The target was a SPOR domain-containing protein from Longispora fulva: MTEIARFWNGRLDDAARAEVFIRRHPNGTFEVQATVAGKNRLVEHLTRQRAEALAAALTAGSGWRRVAPARLSR

The starting design was a nanobody, numbered here sequentially along its chain: QVQLQESGGGLVQPGGSLRLSCAASGTDISENFMGWYRQAPGKERELVASINPRGITVYAESVEGRFTISRDNVKNTLYLQMNSLKPEDTAMYYCRDFFGPSWGQGTQVTVSS

Predicted structure:
Amino acid sequence: MTEIARFWNGRLDDAARAEVFIRRHPNGTFEVQATVAGKNRLVEHLTRQRAEALAAALTAGSGWRRVAPARLSR
Amino acid sequence: QVQLQESGGGLVQPGGSLRLSCAASGTDISENFMGWYRQAPGKERELVASINPRGITVYAESVEGRFTISRDNVKNTLYLQMNSLKPEDTAMYYCRDFFGPSWGQGTQVTVSS
């Protein structure tokens, strides 16, 4: 499973901090996860297009920024 | 305290229509990422439709073209218009802020031949 995008709402305090992730599964499906105050929300079994649309909709508010996804070491 | 109350479910024939409502209190739904979810017996809950504060909508592939999410910001109410209903749409339907803490009781939709 590969993280292909990561977003952060720009908040530093734990109670307001939120992140959104897009991940690709080996079977070619995608997931979107949101983490809010340490709690996760997950939507699975998406196409790439729908995963990207969902993540864009989730992160459309002010303060959201795309950040570098986790990299696999060589 | 945020409260969400779903209504409008029922028994309908294939090809029929229903409109679900979700009355909200304790939050302004125009500021939230609101969605409709469903859970059929023996299946995981799935996101069916969503609307963000800017009015951008996203639909599950299985319902695109048949379902429409909308909101009335004056009444603070979220809607799901369901057209061309199929037996596979049979499920308990829930409204929820995507980032919210818990599930409500939901409203049952049953599409039977």
């Amino acid at each position: 499973m590969t993280e292909i995008a990561r977003f952060w709402n720009g908040r530093l305090d734990d109670a307001a901090r939120a992140e959104v992730f897009i991940r690709r599964h080996p079977n070619g499906t995608f997931e979107v996860q949101a983490t809010v105050a340490g709690k996760n929300r997950l939507v699975e079994h998406l196409t790439r297009q729908r995963a990207e649309a969902l993540a864009a909709a989730l992160t459309a508010g002010s303060g959201w920024r795309r950040v570098a996804p986790a990299r696999l070491s060589r | 305290q945020v409260q969400l109350q779903e209504s409008g479910g029922g028994l309908v024939q294939p090809g029929g229509s229903l409109r679900l409502s979700c009355a909200a209190s304790g939050t302004d739904i125009s500021e939230n990422f609101m969605g409709w979810y469903r859970q059929a017996p023996g299946k995981e809950r799935e996101l069916v439709a969503s609307i963000n504060p800017r009015g951008i909508t996203v639909y599950a592939e299985s319902v695109e073209g048949r379902f429409t999410i909308s909101r009335d910001n004056v009444k603070n109410t979220l809607y799901l218009q369901m057209n061309s209903l199929k037996p596979e749409d049979t499920a308990m339907y829930y409204c929820r802020d995507f980032f919210g803490p818990s599930w409500g009781q939901g409203t049952q939709v049953t599409v039977s031949s």

All structures and outcomes were computed rather than measured, with each effect reflecting how well a modelled interface scored.

The nanobody lay across a helix and neighbouring strands of the target. Its Phe33 (CDR1), Asn52 and Val58 (CDR2) met the helix between target Ala53 and Leu58, while framework Leu47 touched target Val43 and Leu54. Binder Tyr59, Glu61 and Glu64 surrounded target Arg50. In CDR3, Phe98 and Phe99 together covered target Ala34, Val36, Arg41, Val43 and Leu58, and Arg96 and Gly100 lay beside target Arg41.

## Mutant 1: Pro101Ala

Pro101Ala, in CDR3, was predicted to bind worse than the starting design. The proline had only grazed target Arg41, yet the mutant had no reliable pose. Proline restricts the backbone, so it may have helped shape the loop.

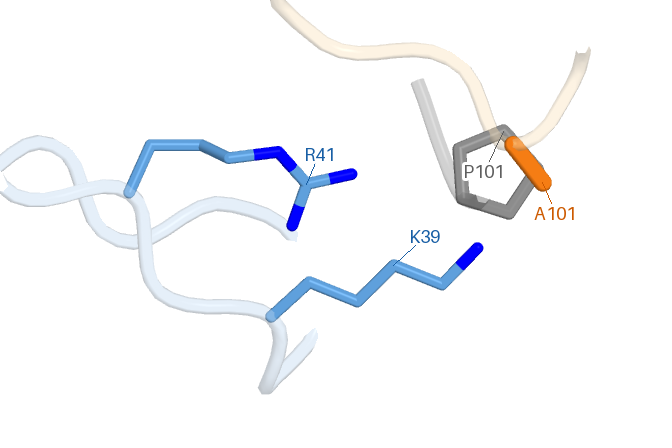
Pro101Ala near target Lys39 and Arg41, with the old side chain gray, the new one orange and target residues blue. These views use one predicted model apiece and draw its polar contacts as dashes; the discussion ignores those that don't recur across predictions.

## Mutant 2: Tyr59Asn

With Tyr59Asn in CDR2, the design scored above the start and became the running best. Both residues hydrogen-bonded to target Arg50 through their backbone. Binder Glu61 gained a salt bridge to that arginine, while binder Leu47 lost contact with target Val43. The smaller side chain may have let the charged groups settle closer.

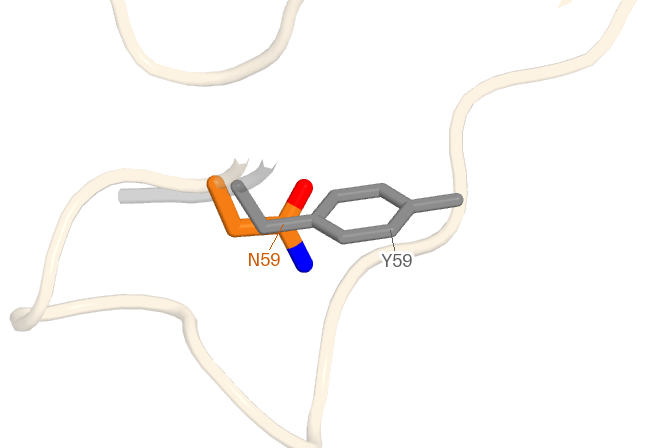
Tyr59Asn, with no target residue close enough to be drawn.

## Mutant 3: Val58Ile and Asn59Leu

This CDR2 pair scored far below the running best. Val58 had rested on target Ala53 and Leu54, and Asn59 had bonded to target Arg50, but the mutant could not be placed with confidence. Crowding against the helix or lost polarity could be responsible; the substitutions were not separated.

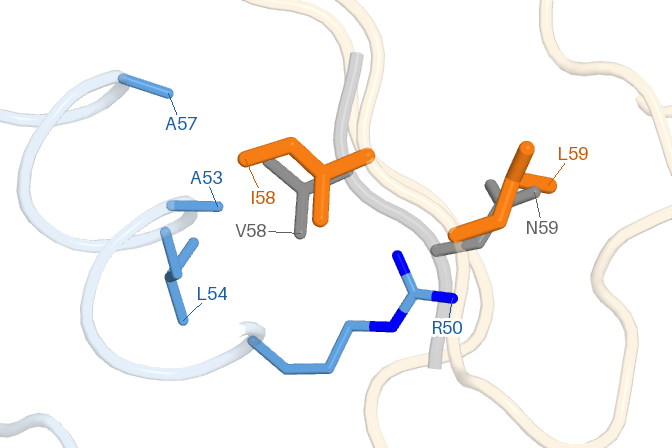
Val58Ile and Asn59Leu with target Arg50, Ala53, Leu54 and Ala57.

## Mutant 4: Arg96Tyr and Gly100Pro

Predicted binding was far worse with these two CDR3 substitutions, and no dependable pose emerged. Arg96Tyr removed a positive charge near target Arg41, which might have been expected to help. However, Gly100 had hydrogen-bonded to Arg41 through its backbone, and proline restricts backbone shape and lacks an amide hydrogen. Either change could have contributed.

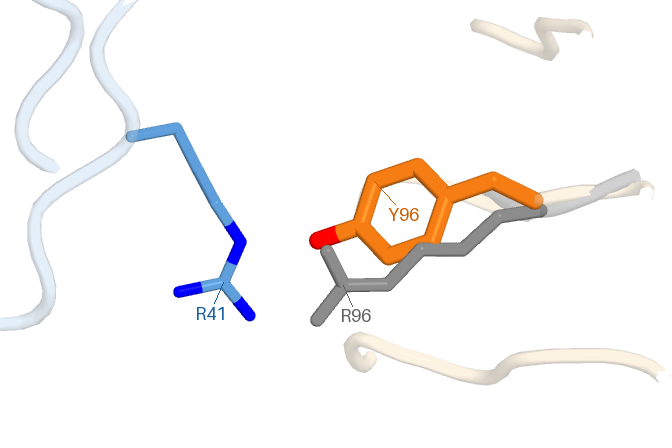
Arg96Tyr beside target Arg41, laid onto the earlier design's pose.

## Mutant 5: Pro101Ala

Pro101Ala, now on the Asn59 background, scored far below the running best. Replacing a residue that scarcely reached target Arg41 again left the pose uncertain, consistent with a structural role for the proline.

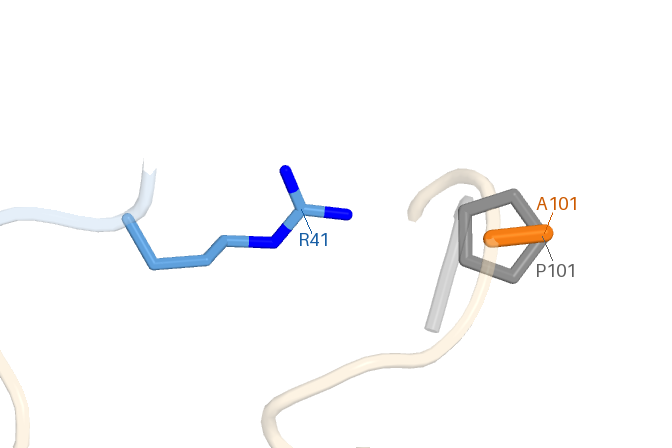
Pro101Ala beside target Arg41.

## Mutant 6: Phe99Trp

The CDR3 mutant Phe99Trp was predicted to bind worse than the running best. Tryptophan kept the contacts with target Ala34, Val36 and Leu58 and added Thr35. Binder Leu47 regained target Val43, but the salt bridge from binder Glu61 to target Arg50 disappeared. The larger ring may have shifted the whole nanobody.

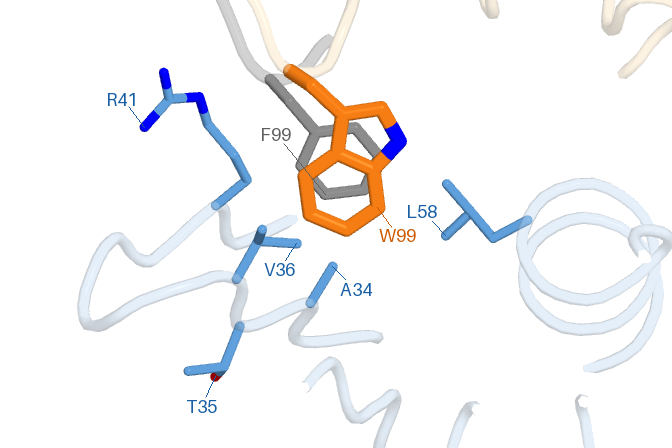
Phe99Trp with target Ala34, Thr35, Val36, Arg41 and Leu58.

## Mutant 7: Asn59Asp

Asn59Asp put the design below the running best. Aspartate kept the backbone hydrogen bond to target Arg50 and added a salt bridge, but binder Glu64 lost its own bridge to that arginine. Binder Asn52 also stopped packing against target Ala57, although Leu47 recovered target Val43. The added acid apparently competed for an arginine that already had partners.

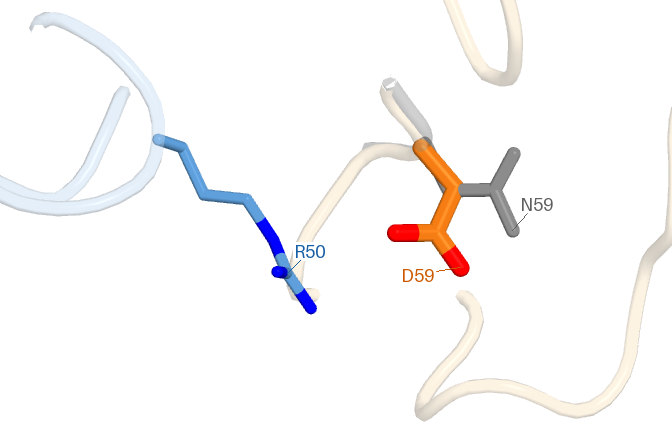
Asn59Asp beside target Arg50.

## Mutant 8: Phe98Leu

Phe98Leu, in CDR3, was predicted to bind far worse. The phenylalanine had lain against target Arg41, Val43 and Leu58, with a backbone hydrogen bond to Arg41. Leucine gave no trustworthy pose, suggesting that hydrophobicity alone could not replace a broad, flat ring between the strands and helix.

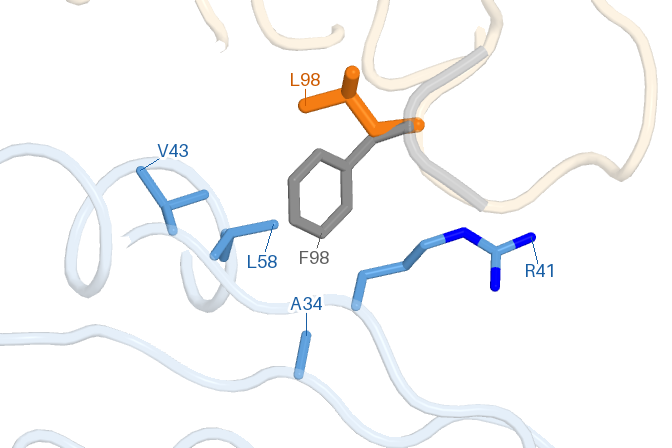
Phe98Leu with target Ala34, Arg41, Val43 and Leu58, laid onto the earlier design's pose.

## Mutant 9: Arg54Tyr and Phe98Tyr

Together, Arg54Tyr in CDR2 and Phe98Tyr in CDR3 scored far below the running best. Binder Arg54 had touched target Ala60 and hydrogen-bonded to its backbone, but the mutant's placement was unresolved. Tyrosine might have disrupted that bond, or pushed a hydroxyl into the largely nonpolar site of Phe98.

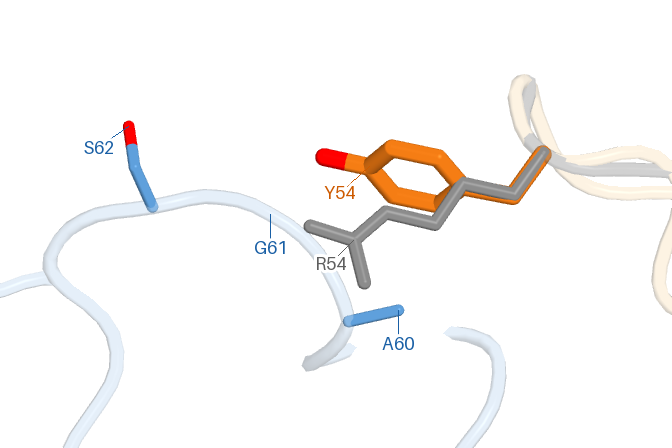
Arg54Tyr with target Ala60, Gly61 and Ser62, laid onto the earlier design's pose.

## Mutant 10: Arg54Val and Asn59Tyr

This CDR2 combination was predicted to bind far worse than the running best, and it lacked a credible pose. Valine's side chain could not replace arginine's hydrogen bond to target Ala60. Tyr59 had been compatible with a defined pose in the starting design, which cast suspicion on Arg54Val, although that substitution was never tested alone.

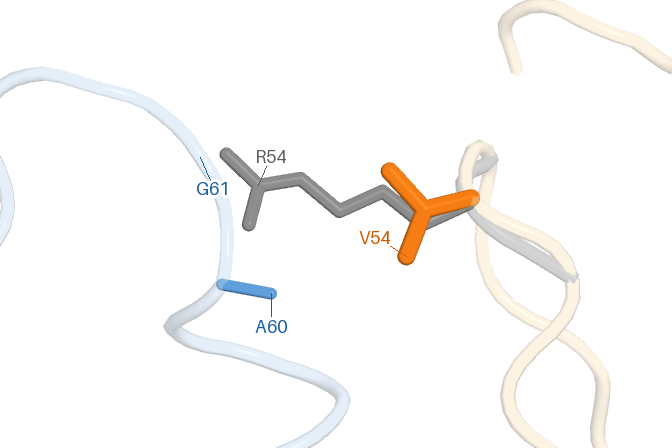
Arg54Val with target Ala60 and Gly61, laid onto the earlier design's pose.

## Mutant 11: Ile56Arg and Gly100Asp

Ile56Arg in CDR2 with Gly100Asp in CDR3 fell far below the running best. Ile56 had brushed target Ala57, and the Gly100 backbone had bonded to target Arg41; the mutant had no clear placement. A charge may have suited the nonpolar helix face poorly, or the loop may have needed glycine's flexibility.

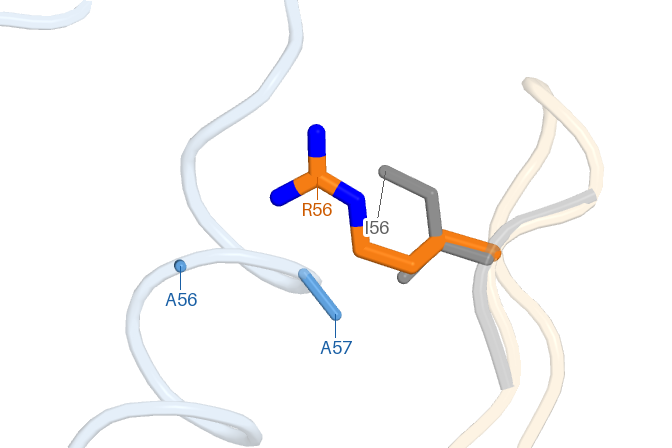
Ile56Arg with target Ala56 and Ala57, laid onto the earlier design's pose.

## Mutant 12: Ser50Leu and Arg54Lys

This CDR2 pair was predicted to bind far better and became the running best. Binder Ser50 had hardly reached target Leu54, whereas leucine packed against it. Lysine preserved arginine's packing and hydrogen bond at target Ala60. Binder Leu47 regained target Val43, and binder Phe33 lost target Leu54 and Ala57. Filling a hydrophobic gap was a plausible explanation, but neither substitution was isolated.

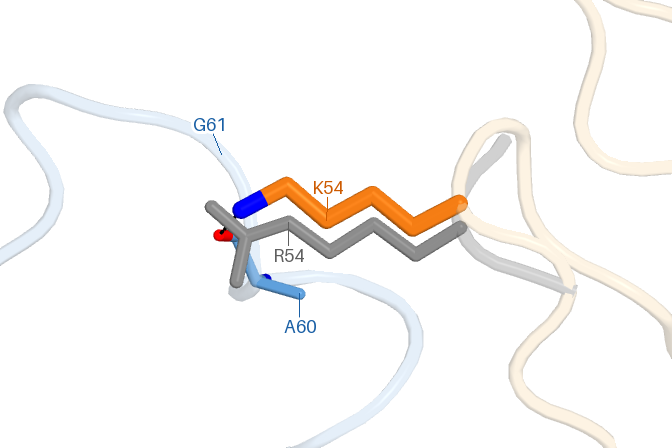
Arg54Lys with target Ala60 and Gly61.

## Mutant 13: Asn32Lys

Asn32Lys, in CDR1, scored above the running best and replaced it. Neither residue made a lasting contact with the target, so the contacts did not explain the gain.

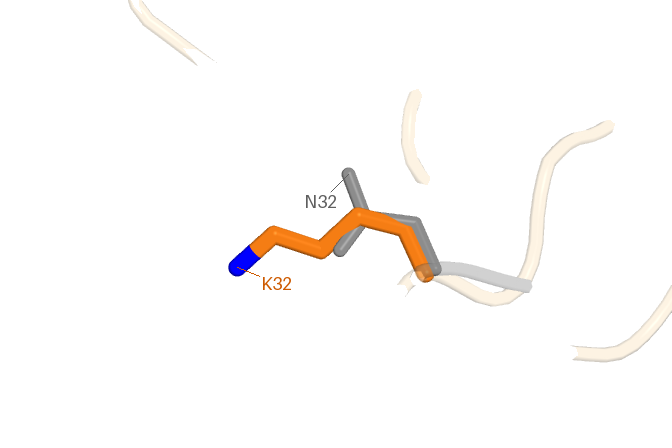
Asn32Lys, with no target residue near enough to be shown.

## Mutant 14: Phe33Asp

Predicted binding was worse with Phe33Asp in CDR1. Aspartate still touched target Leu58, but a carboxylate is a poor partner for leucine, a likely reason for the decline. Binder Asn52, Glu64 and Arg96 gained packing contacts, while Asn59 lost its hydrogen bond to target Arg50, and Glu61 and Phe99 lost some packing.

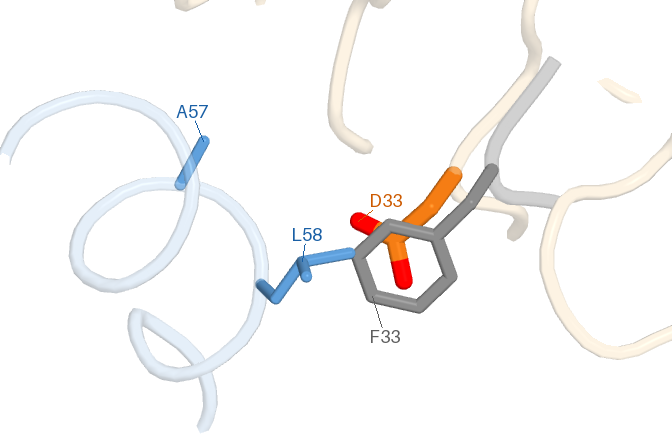
Phe33Asp with target Ala57 and Leu58.

## Mutant 15: Val58Thr

The CDR2 mutant Val58Thr scored below the running best. Threonine, similar in shape to valine, still contacted target Ala53 and Leu54, and binder Glu61 gained a hydrogen bond to target Thr47. Placing a hydroxyl against those nonpolar helix residues probably cost more than the new bond returned.

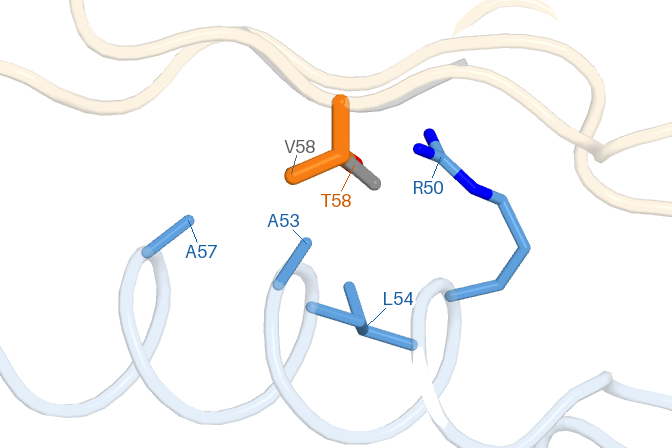
Val58Thr with target Arg50, Ala53, Leu54 and Ala57.

## Mutant 16: Phe99Thr

Phe99Thr was predicted to bind far worse than the running best. Phenylalanine had covered target Ala34, Val36, Arg41 and Leu58, with a backbone hydrogen bond to Arg41; threonine reached only Val36. Binder Lys54 also lost packing against target Ala60, and Glu61 let go of target Arg50. Removing the ring appeared to loosen distant parts of the interface.

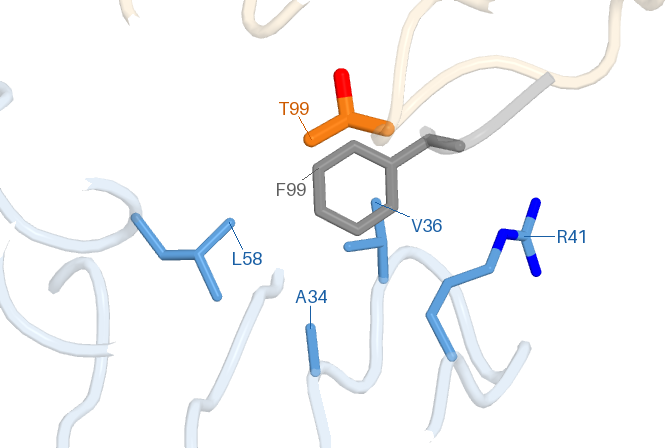
Phe99Thr with target Ala34, Val36, Arg41 and Leu58.

## Overall best design

Mutant 13, carrying Asn32Lys, Ser50Leu, Arg54Lys and Tyr59Asn, was the best overall. It scored far above the start and had a confidently predicted interface.

Final sequence: QVQLQESGGGLVQPGGSLRLSCAASGTDISEKFMGWYRQAPGKERELVALINPKGITVNAESVEGRFTISRDNVKNTLYLQMNSLKPEDTAMYYCRDFFGPSWGQGTQVTVSS

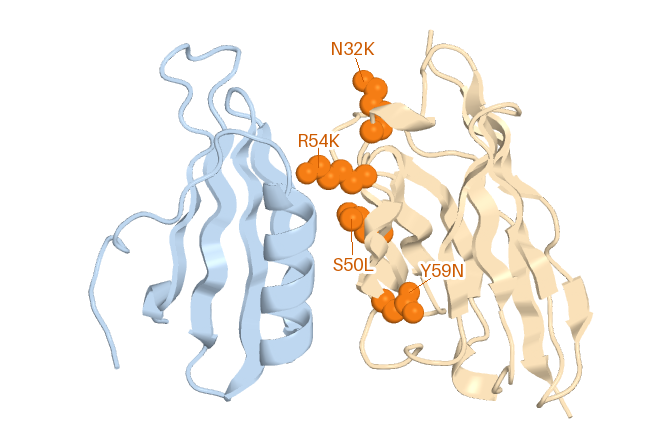
The whole final complex, with the target pale blue, the binder pale orange and side chains that differ from the start as orange spheres.

On the target's strands and adjoining Leu58, the predictions favored phenylalanine at binder positions 98 and 99. Leucine at 98 and either threonine or tryptophan at 99 fared worse. The best design also retained Gly100 and Pro101, with the CDR3 backbone hydrogen-bonding to target Arg41, though only the proline was tested alone.

Along the helix, the predictions favored nonpolar side chains: Phe33 against target Leu58, and Val58 against target Ala53 and Leu54. Binder Leu50 against target Leu54 and a long hydrogen-bond donor, Lys54, at target Ala60 were supported as a pair. At target Arg50, the favored arrangement was neutral Asn59 alongside binder Glu61 and Glu64. The computed results argued against a further acid there, polar groups on the helix's hydrophobic face, and resizing the CDR3 rings.